# Shaping a minibinder against anthranilate phosphoribosyltransferase

Target, from the anthranilate phosphoribosyltransferase of Halobacteria: MTDAYVHISAESTSVLHAAREVAEIEEVTSAHVVTGEYDVIAQIELDNPDGLPHVVAEKIQNAPPVEGTMTSVAYEAE

Starting 80-residue minibinder: SSIAEIIQAWIDVAGKFGKKAGRDMRAKAQQIVADVEAGNPGRRKLQDMLIAQQVAQAHDRIVARAIRELRRAGKLKLNQ

The two are predicted to dock like this:
């Protein structure tokens, strides 16, 4: 189950590089280059929700091609 | 994990990017909790969902600024 979606802005010449870097992260189950306001969307699955800050900040935001993120915490629709 | 534990995790990680980032994150998280609870009385599950979302987005903005400042100063290690 997807626990979060992270929308990623990348430096304009580095969008594919950013998507590939992000896709290699263990907690990232998919990363897609997208059209619109952001450049990449990553899907995150976690064993423990307390792990989300580490993934977002230290693995995604800290990656050099990433210029910014917008994290959406996901809840199942009922 | 309780909402308090989730909030603390975001604060702790922001603090890894500088003392100011940690203080800003704590202050913003406190503001978010107060505003969400006041705006949604008696609705604990909704409050927790809104807090988690707003705290995550506040963290993203605070850490992005901290990373830009560290990179400008040549103090951030690359994560590759």
């Amino acid at each position: 189950m997807t626990d979060a979606y992270v929308h990623i802005s990348a430096e304009s010449t580095s969008v594919l590089h950013a998507a590939r870097e992000v896709a290699e992260i263990e907690e990232v189950t998919s990363a897609h280059v997208v059209t619109g306001e952001y450049d990449v969307i990553a899907q995150i699955e976690l064993d423990n929700p307390d792990g989300l800050p580490h993934v977002v900040a230290e693995k995604i935001q800290n990656a050099p091609p990433v210029e910014g993120t917008m994290t959406s915490v996901a809840y199942e629709a009922e | 994990s309780s909402i308090a534990e989730i909030i603390q995790a975001w604060i702790d990680v922001a603090g890894k990017f500088g003392k100011k980032a940690g203080r800003d994150m704590r202050a913003k998280a406190q503001q978010i909790v107060a505003d969400v609870e006041a705006g949604n009385p008696g609705r604990r599950k909704l409050q927790d969902m809104l807090i988690a979302q707003q705290v995550a987005q506040a963290h993203d903005r605070i850490v992005a600024r901290a990373i830009r400042e560290l990179r400008r100063a040549g103090k951030l290690k690359l994560n590759q």

The target site combines a helical face, from Pro49 to Asn62, with a strand that includes Thr69 to Val73. Binder helix 1 lies against the helical face, while helix 3 follows the strand and reaches target Gln61 and Asn62. Every structure and outcome here is predicted, not measured.

Each trial edits the reference, meaning the best design so far. Residues belong to the binder unless marked as the target's.

## Helix 3 along the strand

Trial 1 combines p.Gln57Leu and p.Ala64Thr. Gln57 rests against target Met70, and Ala64 grazes target Gln61. The calculation strongly disfavors the pair, and the binder cannot be placed reliably. Removing an amide beside the strand or adding a branched residue to the helix could be responsible.

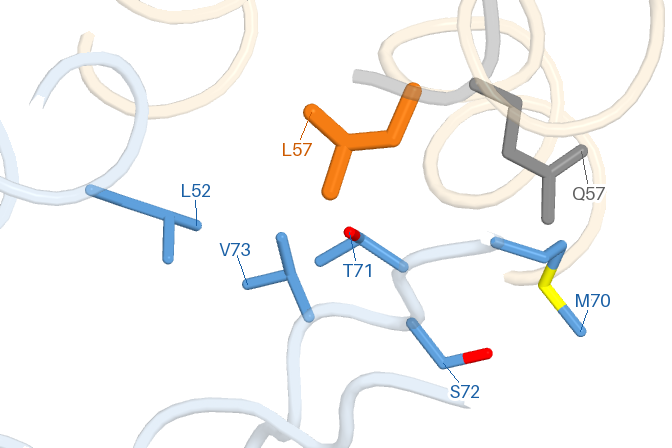
The p.Gln57Leu edit, old side chain gray and new orange, with target residues including Met70 and Thr71 in blue. Each close-up shows one of several predicted models, with close polar atoms joined by dashes; some don't hold up in repeat predictions, and the text doesn't count them.

Trial 2 makes p.Asp60Phe and p.Ala64Val. Asp60 hydrogen-bonds to target Thr69 and Thr71, and through its backbone to target Gln61, which Ala64 brushes. The variant comes out far behind in the prediction, with no dependable placement. Phenylalanine cannot supply aspartate's side-chain hydrogen bonds, a plausible cause, though valine may contribute.

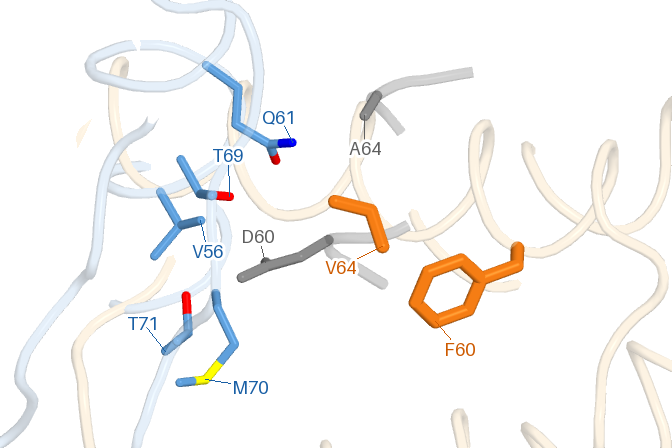
The p.Asp60Phe and p.Ala64Val edits, overlaid on the reference pose near target Gln61, Thr69 and Thr71.

Trial 3 pairs p.Gln53Ser with p.Arg71Val. Gln53 hydrogen-bonds to the backbone of target Thr71 and Val73, and Arg71 to that of target Asn62. The edits are predicted to diminish binding greatly. No trustworthy complex emerges, perhaps because the shorter side chains cannot reach those backbones.

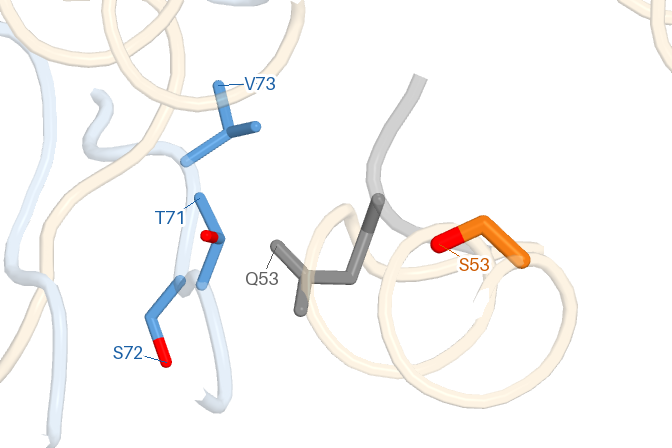
The p.Gln53Ser edit, overlaid on the reference pose beside target Thr71, Ser72 and Val73.

## The helical face and its neighboring strand

Trial 4 introduces p.Ser1Ile and p.Ala9Gly. Ser1 hydrogen-bonds to target Asp50, while Ala9 skims target Asp50 and Pro53. This variant is disfavored by the calculation. Ile1 leans on target Pro49 and Asp50 without the hydrogen bond, and Gly9 only grazes target Pro53. The lost bond, or glycine loosening the helix, may be the cost.

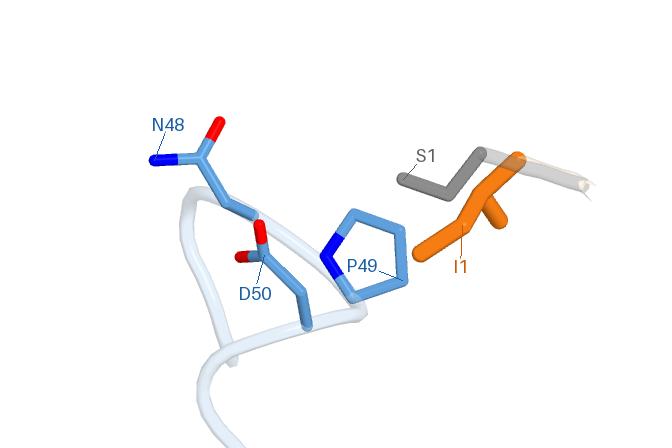
The p.Ser1Ile edit beside target Asn48, Pro49 and Asp50.

Trial 5 tests p.Trp10His with p.Gln57Asn. Trp10 covers target Leu52, Pro53 and Val56, and Gln57 meets target Met70. Predicted binding diminishes sharply. With the binder's position uncertain, contacts cannot separate the effect of the smaller ring from that of the shorter amide.

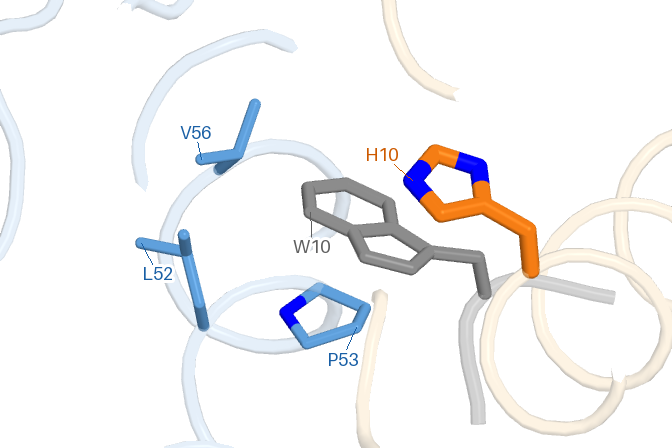
The p.Trp10His edit, overlaid on the reference pose against target Leu52, Pro53 and Val56.

Trial 6 makes p.Gln53Ala and p.Lys77Arg. Gln53 bonds to the target strand's backbone, whereas Lys77 hardly reaches target Asn62. The pair is heavily disfavored by the calculation and finds no reliable placement. Alanine's lack of a polar side chain seems the likelier cause, although neither edit is isolated.

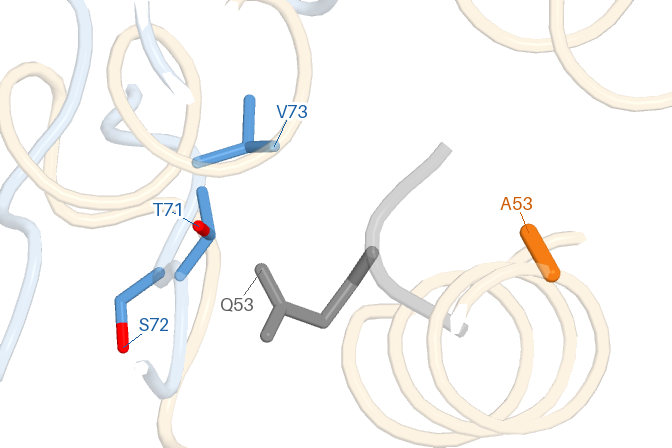
The p.Gln53Ala edit, overlaid on the reference pose beside target Thr71, Ser72 and Val73.

Trial 7 combines p.Trp10Ile and p.His59Thr. Trp10 lies over target Leu52, Pro53 and Val56, with His59 against target Ala57. The design falls far behind in the prediction, its docking unresolved. Replacing both rings with beta-branched side chains may weaken packing or the helices themselves.

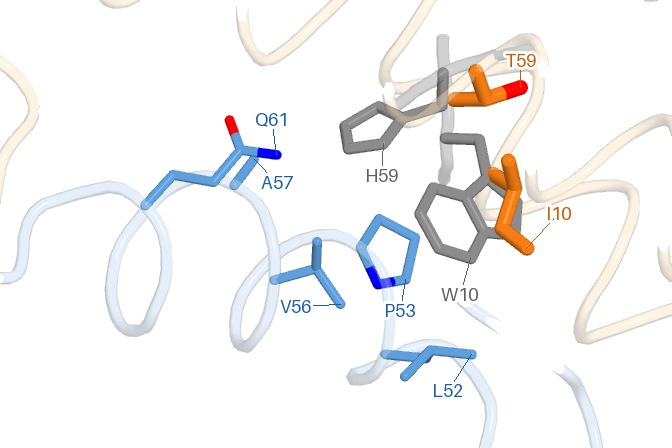
The p.Trp10Ile and p.His59Thr edits near target Leu52, Pro53, Val56 and Ala57.

Trial 8 brings p.Asp60Lys and p.Arg71Leu. Asp60 bonds to target Thr69 and Thr71, and Arg71 to the backbone of target Asn62. The calculation strongly disfavors the result and yields no convincing complex. Lysine cannot accept hydrogen bonds as aspartate does, and leucine's side chain forms none, so both attachments probably suffer.

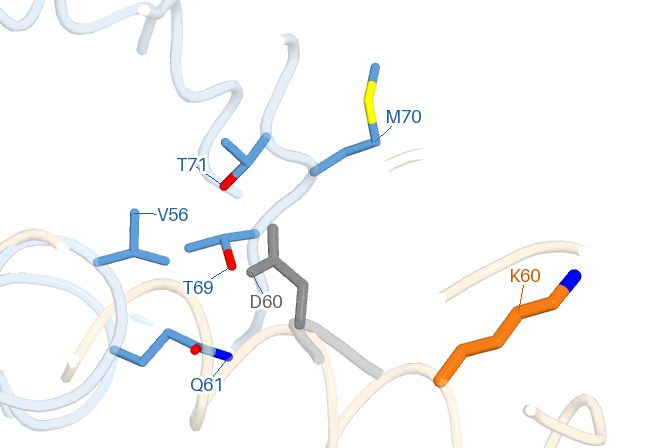
The p.Asp60Lys edit, overlaid on the reference pose near target Gln61, Thr69 and Thr71.

## The rim of the interface

Trial 9 applies p.Asp35Glu and p.Ala52Phe to the reference, still the starting design. Asp35, in helix 2, has no lasting target contact, and Ala52 brushes target Val73 and Tyr75. The edits are predicted to boost binding, and both enter the reference.

Phe52 still touches those residues only lightly. Elsewhere, Ile6 meets target Pro49, Val13 meets target Glu58, and Gln57 bonds to the backbone of target Thr71. Glu5 no longer sits near the like charge of target Asp50, while Trp10 loses target Val56 and His59 loses target Ala57. The binder may be settling differently, but neither edit can take sole credit.

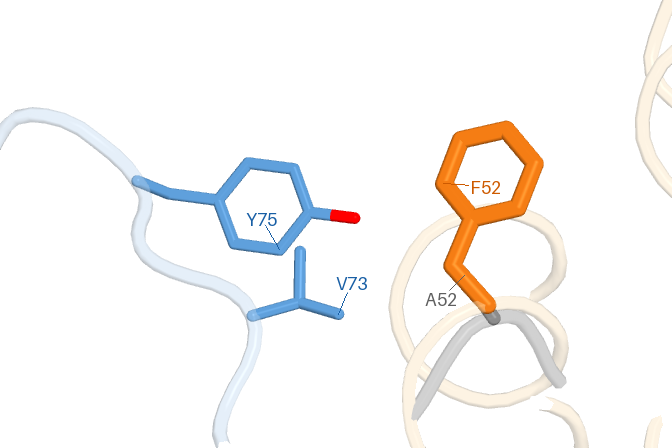
The p.Ala52Phe edit beside target Val73 and Tyr75.

Trial 10 tries p.Ser1Thr and p.Ala64Ser. Ser1 bonds to target Asp50, and Ala64 skims target Gln61. The prediction is essentially unchanged, so the reference stays. Thr1 touches target Asp50 without the hydrogen bond, while Ser64 gains one to the backbone of target Glu67. These effects may cancel.

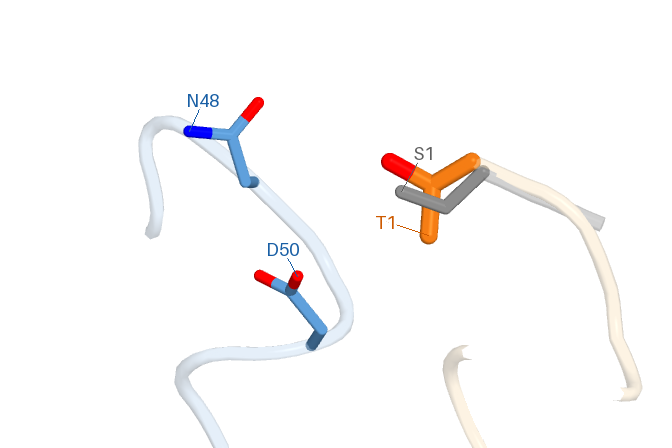
The p.Ser1Thr edit beside target Asn48 and Asp50.

Trial 11 joins p.Asp48Glu with p.Gln53Asn. Asp48 grazes target Tyr75, and Gln53 bonds to the backbone of target Thr71 and Val73. The variant comes out ahead in the prediction and becomes the reference. Glu48 remains peripheral, and Asn53 only brushes the strand, so the contacts do not explain the gain.

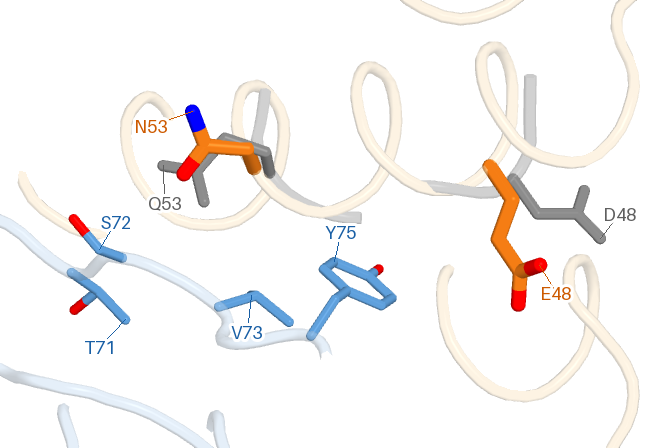
The p.Gln53Asn and p.Asp48Glu edits near target Thr71, Ser72, Val73 and Tyr75.

## Around target Pro53 and Thr71

Trial 12 makes p.Ala56Met alone, where alanine sits against target Thr71. It is predicted to diminish binding substantially. Met56 spreads across target Thr71, Ser72 and Val73, but Gln57 loses target Met70, Val13 loses target His54, and Asp60 loses its bond to target Thr69. The added bulk probably displaces its neighbors.

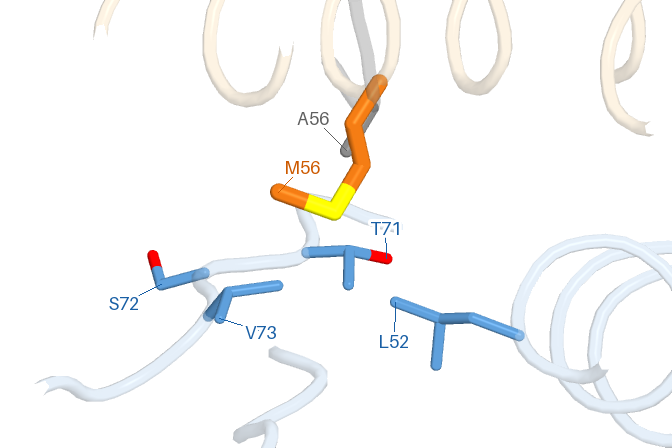
The p.Ala56Met edit among target Leu52, Thr71, Ser72 and Val73.

Trial 13 tests p.Trp10His by itself, with Trp10 now against target Leu52 and Pro53. The calculation favors the edit, and it is carried forward. His10 keeps target Pro53, and Ser1 gains a hydrogen bond to target Asn48 and contact with target Pro49, although Glu5 again nears target Asp50. The smaller ring may let the N-terminus settle closer. Trial 5's loss may therefore reflect p.Gln57Asn or the earlier background.

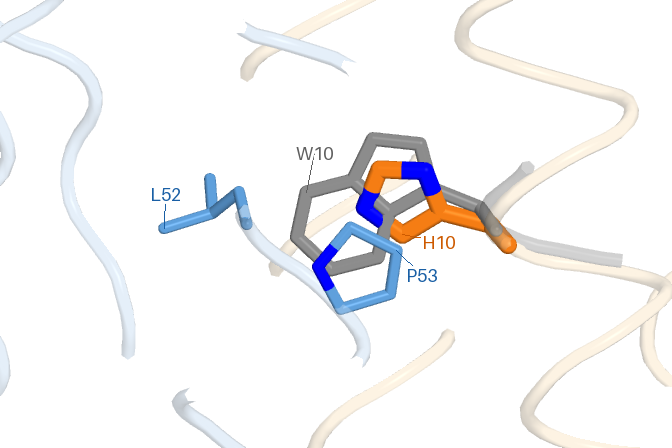
The p.Trp10His edit against target Leu52 and Pro53.

Trial 14 introduces p.Gln57His. Gln57 lies against target Met70 and Thr71 and bonds to the latter's backbone. This design comes out far behind in the prediction. His57 keeps that bond but loses packing against target Thr71, and contacts with target Thr2, Pro49 and Glu58 lapse elsewhere. A rigid ring may fit less well than flexible glutamine.

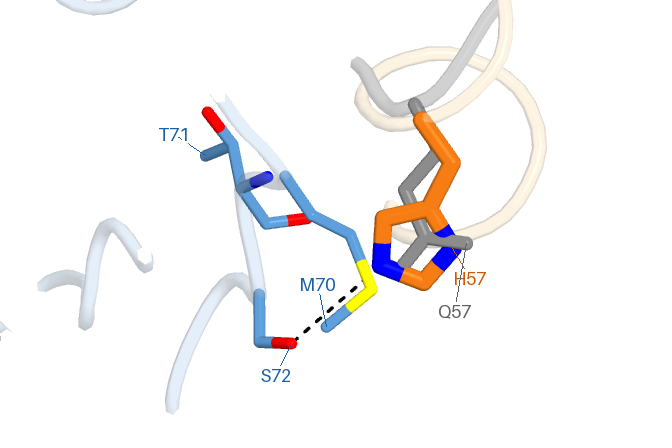
The p.Gln57His edit beside target Met70, Thr71 and Ser72.

Trial 15 pairs p.His10Val with p.Gln80Arg. His10 rests on target Pro53, and Gln80 lightly touches target Glu58 and Asn62. The pair is strongly disfavored by the calculation, leaving the binder's placement uncertain. As in trial 7, a beta-branched residue may substitute poorly for a ring at position 10, though both trials include another edit.

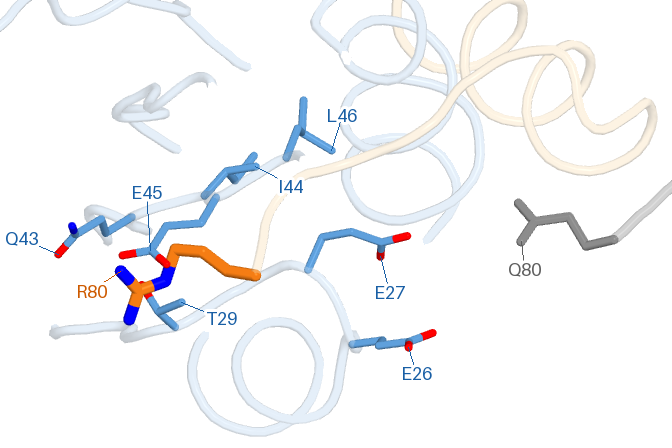
The p.Gln80Arg edit, overlaid on the reference pose, with target residues including Glu26, Glu27 and Glu45.

Trial 16 makes p.Phe52Leu and p.Asn53Gln. Phe52 by now nestles against target Thr2, Pro49, Leu52 and Val73, and Asn53 bonds to the backbone of target Val73. The variant comes out about level in the prediction, so the reference stands. Leu52 merely brushes target Val73 and Tyr75, while Gln53 bonds to the backbone of target Thr71 and Val73. Added hydrogen bonding may offset lost packing.

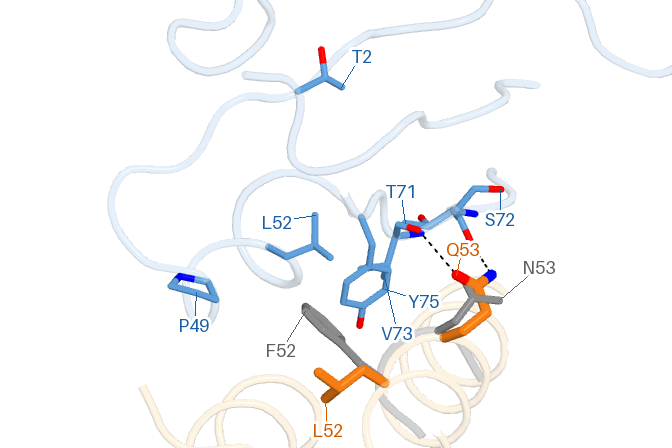
The p.Phe52Leu and p.Asn53Gln edits near target Thr2, Pro49, Leu52, Thr71 and Val73.

## The whole interface

The best design, from trial 13, carries p.Trp10His, p.Asp35Glu, p.Asp48Glu, p.Ala52Phe and p.Gln53Asn. It comes out far ahead of the start in the prediction, with a confidently modelled interface.

Final sequence: SSIAEIIQAHIDVAGKFGKKAGRDMRAKAQQIVAEVEAGNPGRRKLQEMLIFNQVAQAHDRIVARAIRELRRAGKLKLNQ

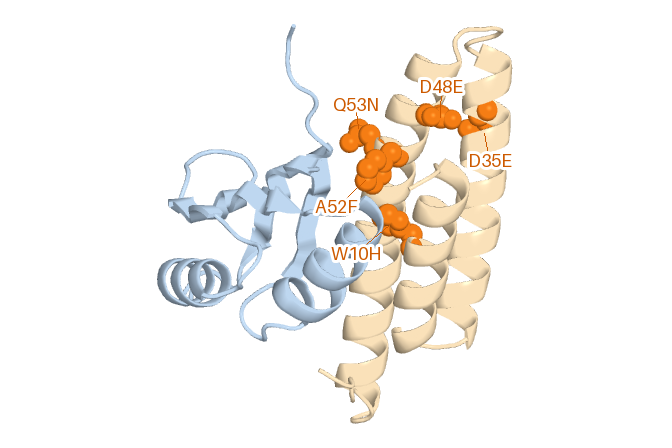
The final complex, target pale blue and binder pale orange, with side chains that differ from the start as orange spheres.

Along the target strand, the predictions favor hydrogen-bonding partners: aspartate at binder position 60, glutamine at 57 and either amide at 53. They favor a small residue at 56 and accommodate a large hydrophobic one at 52.

On the helical face, they prefer histidine to tryptophan at position 10, at least in the later background. Val13 and Phe17 supply nonpolar contact, and Lys16 forms a salt bridge with target Glu58, though no trial varies them. Ser1 and Arg71 provide hydrogen bonds at opposite ends.

The clearest things to avoid are methionine's bulk at 56 and histidine at 57. Paired edits also argue, less directly, against beta-branched residues at 10, removing the amide at 53, and replacing Asp60 or Arg71.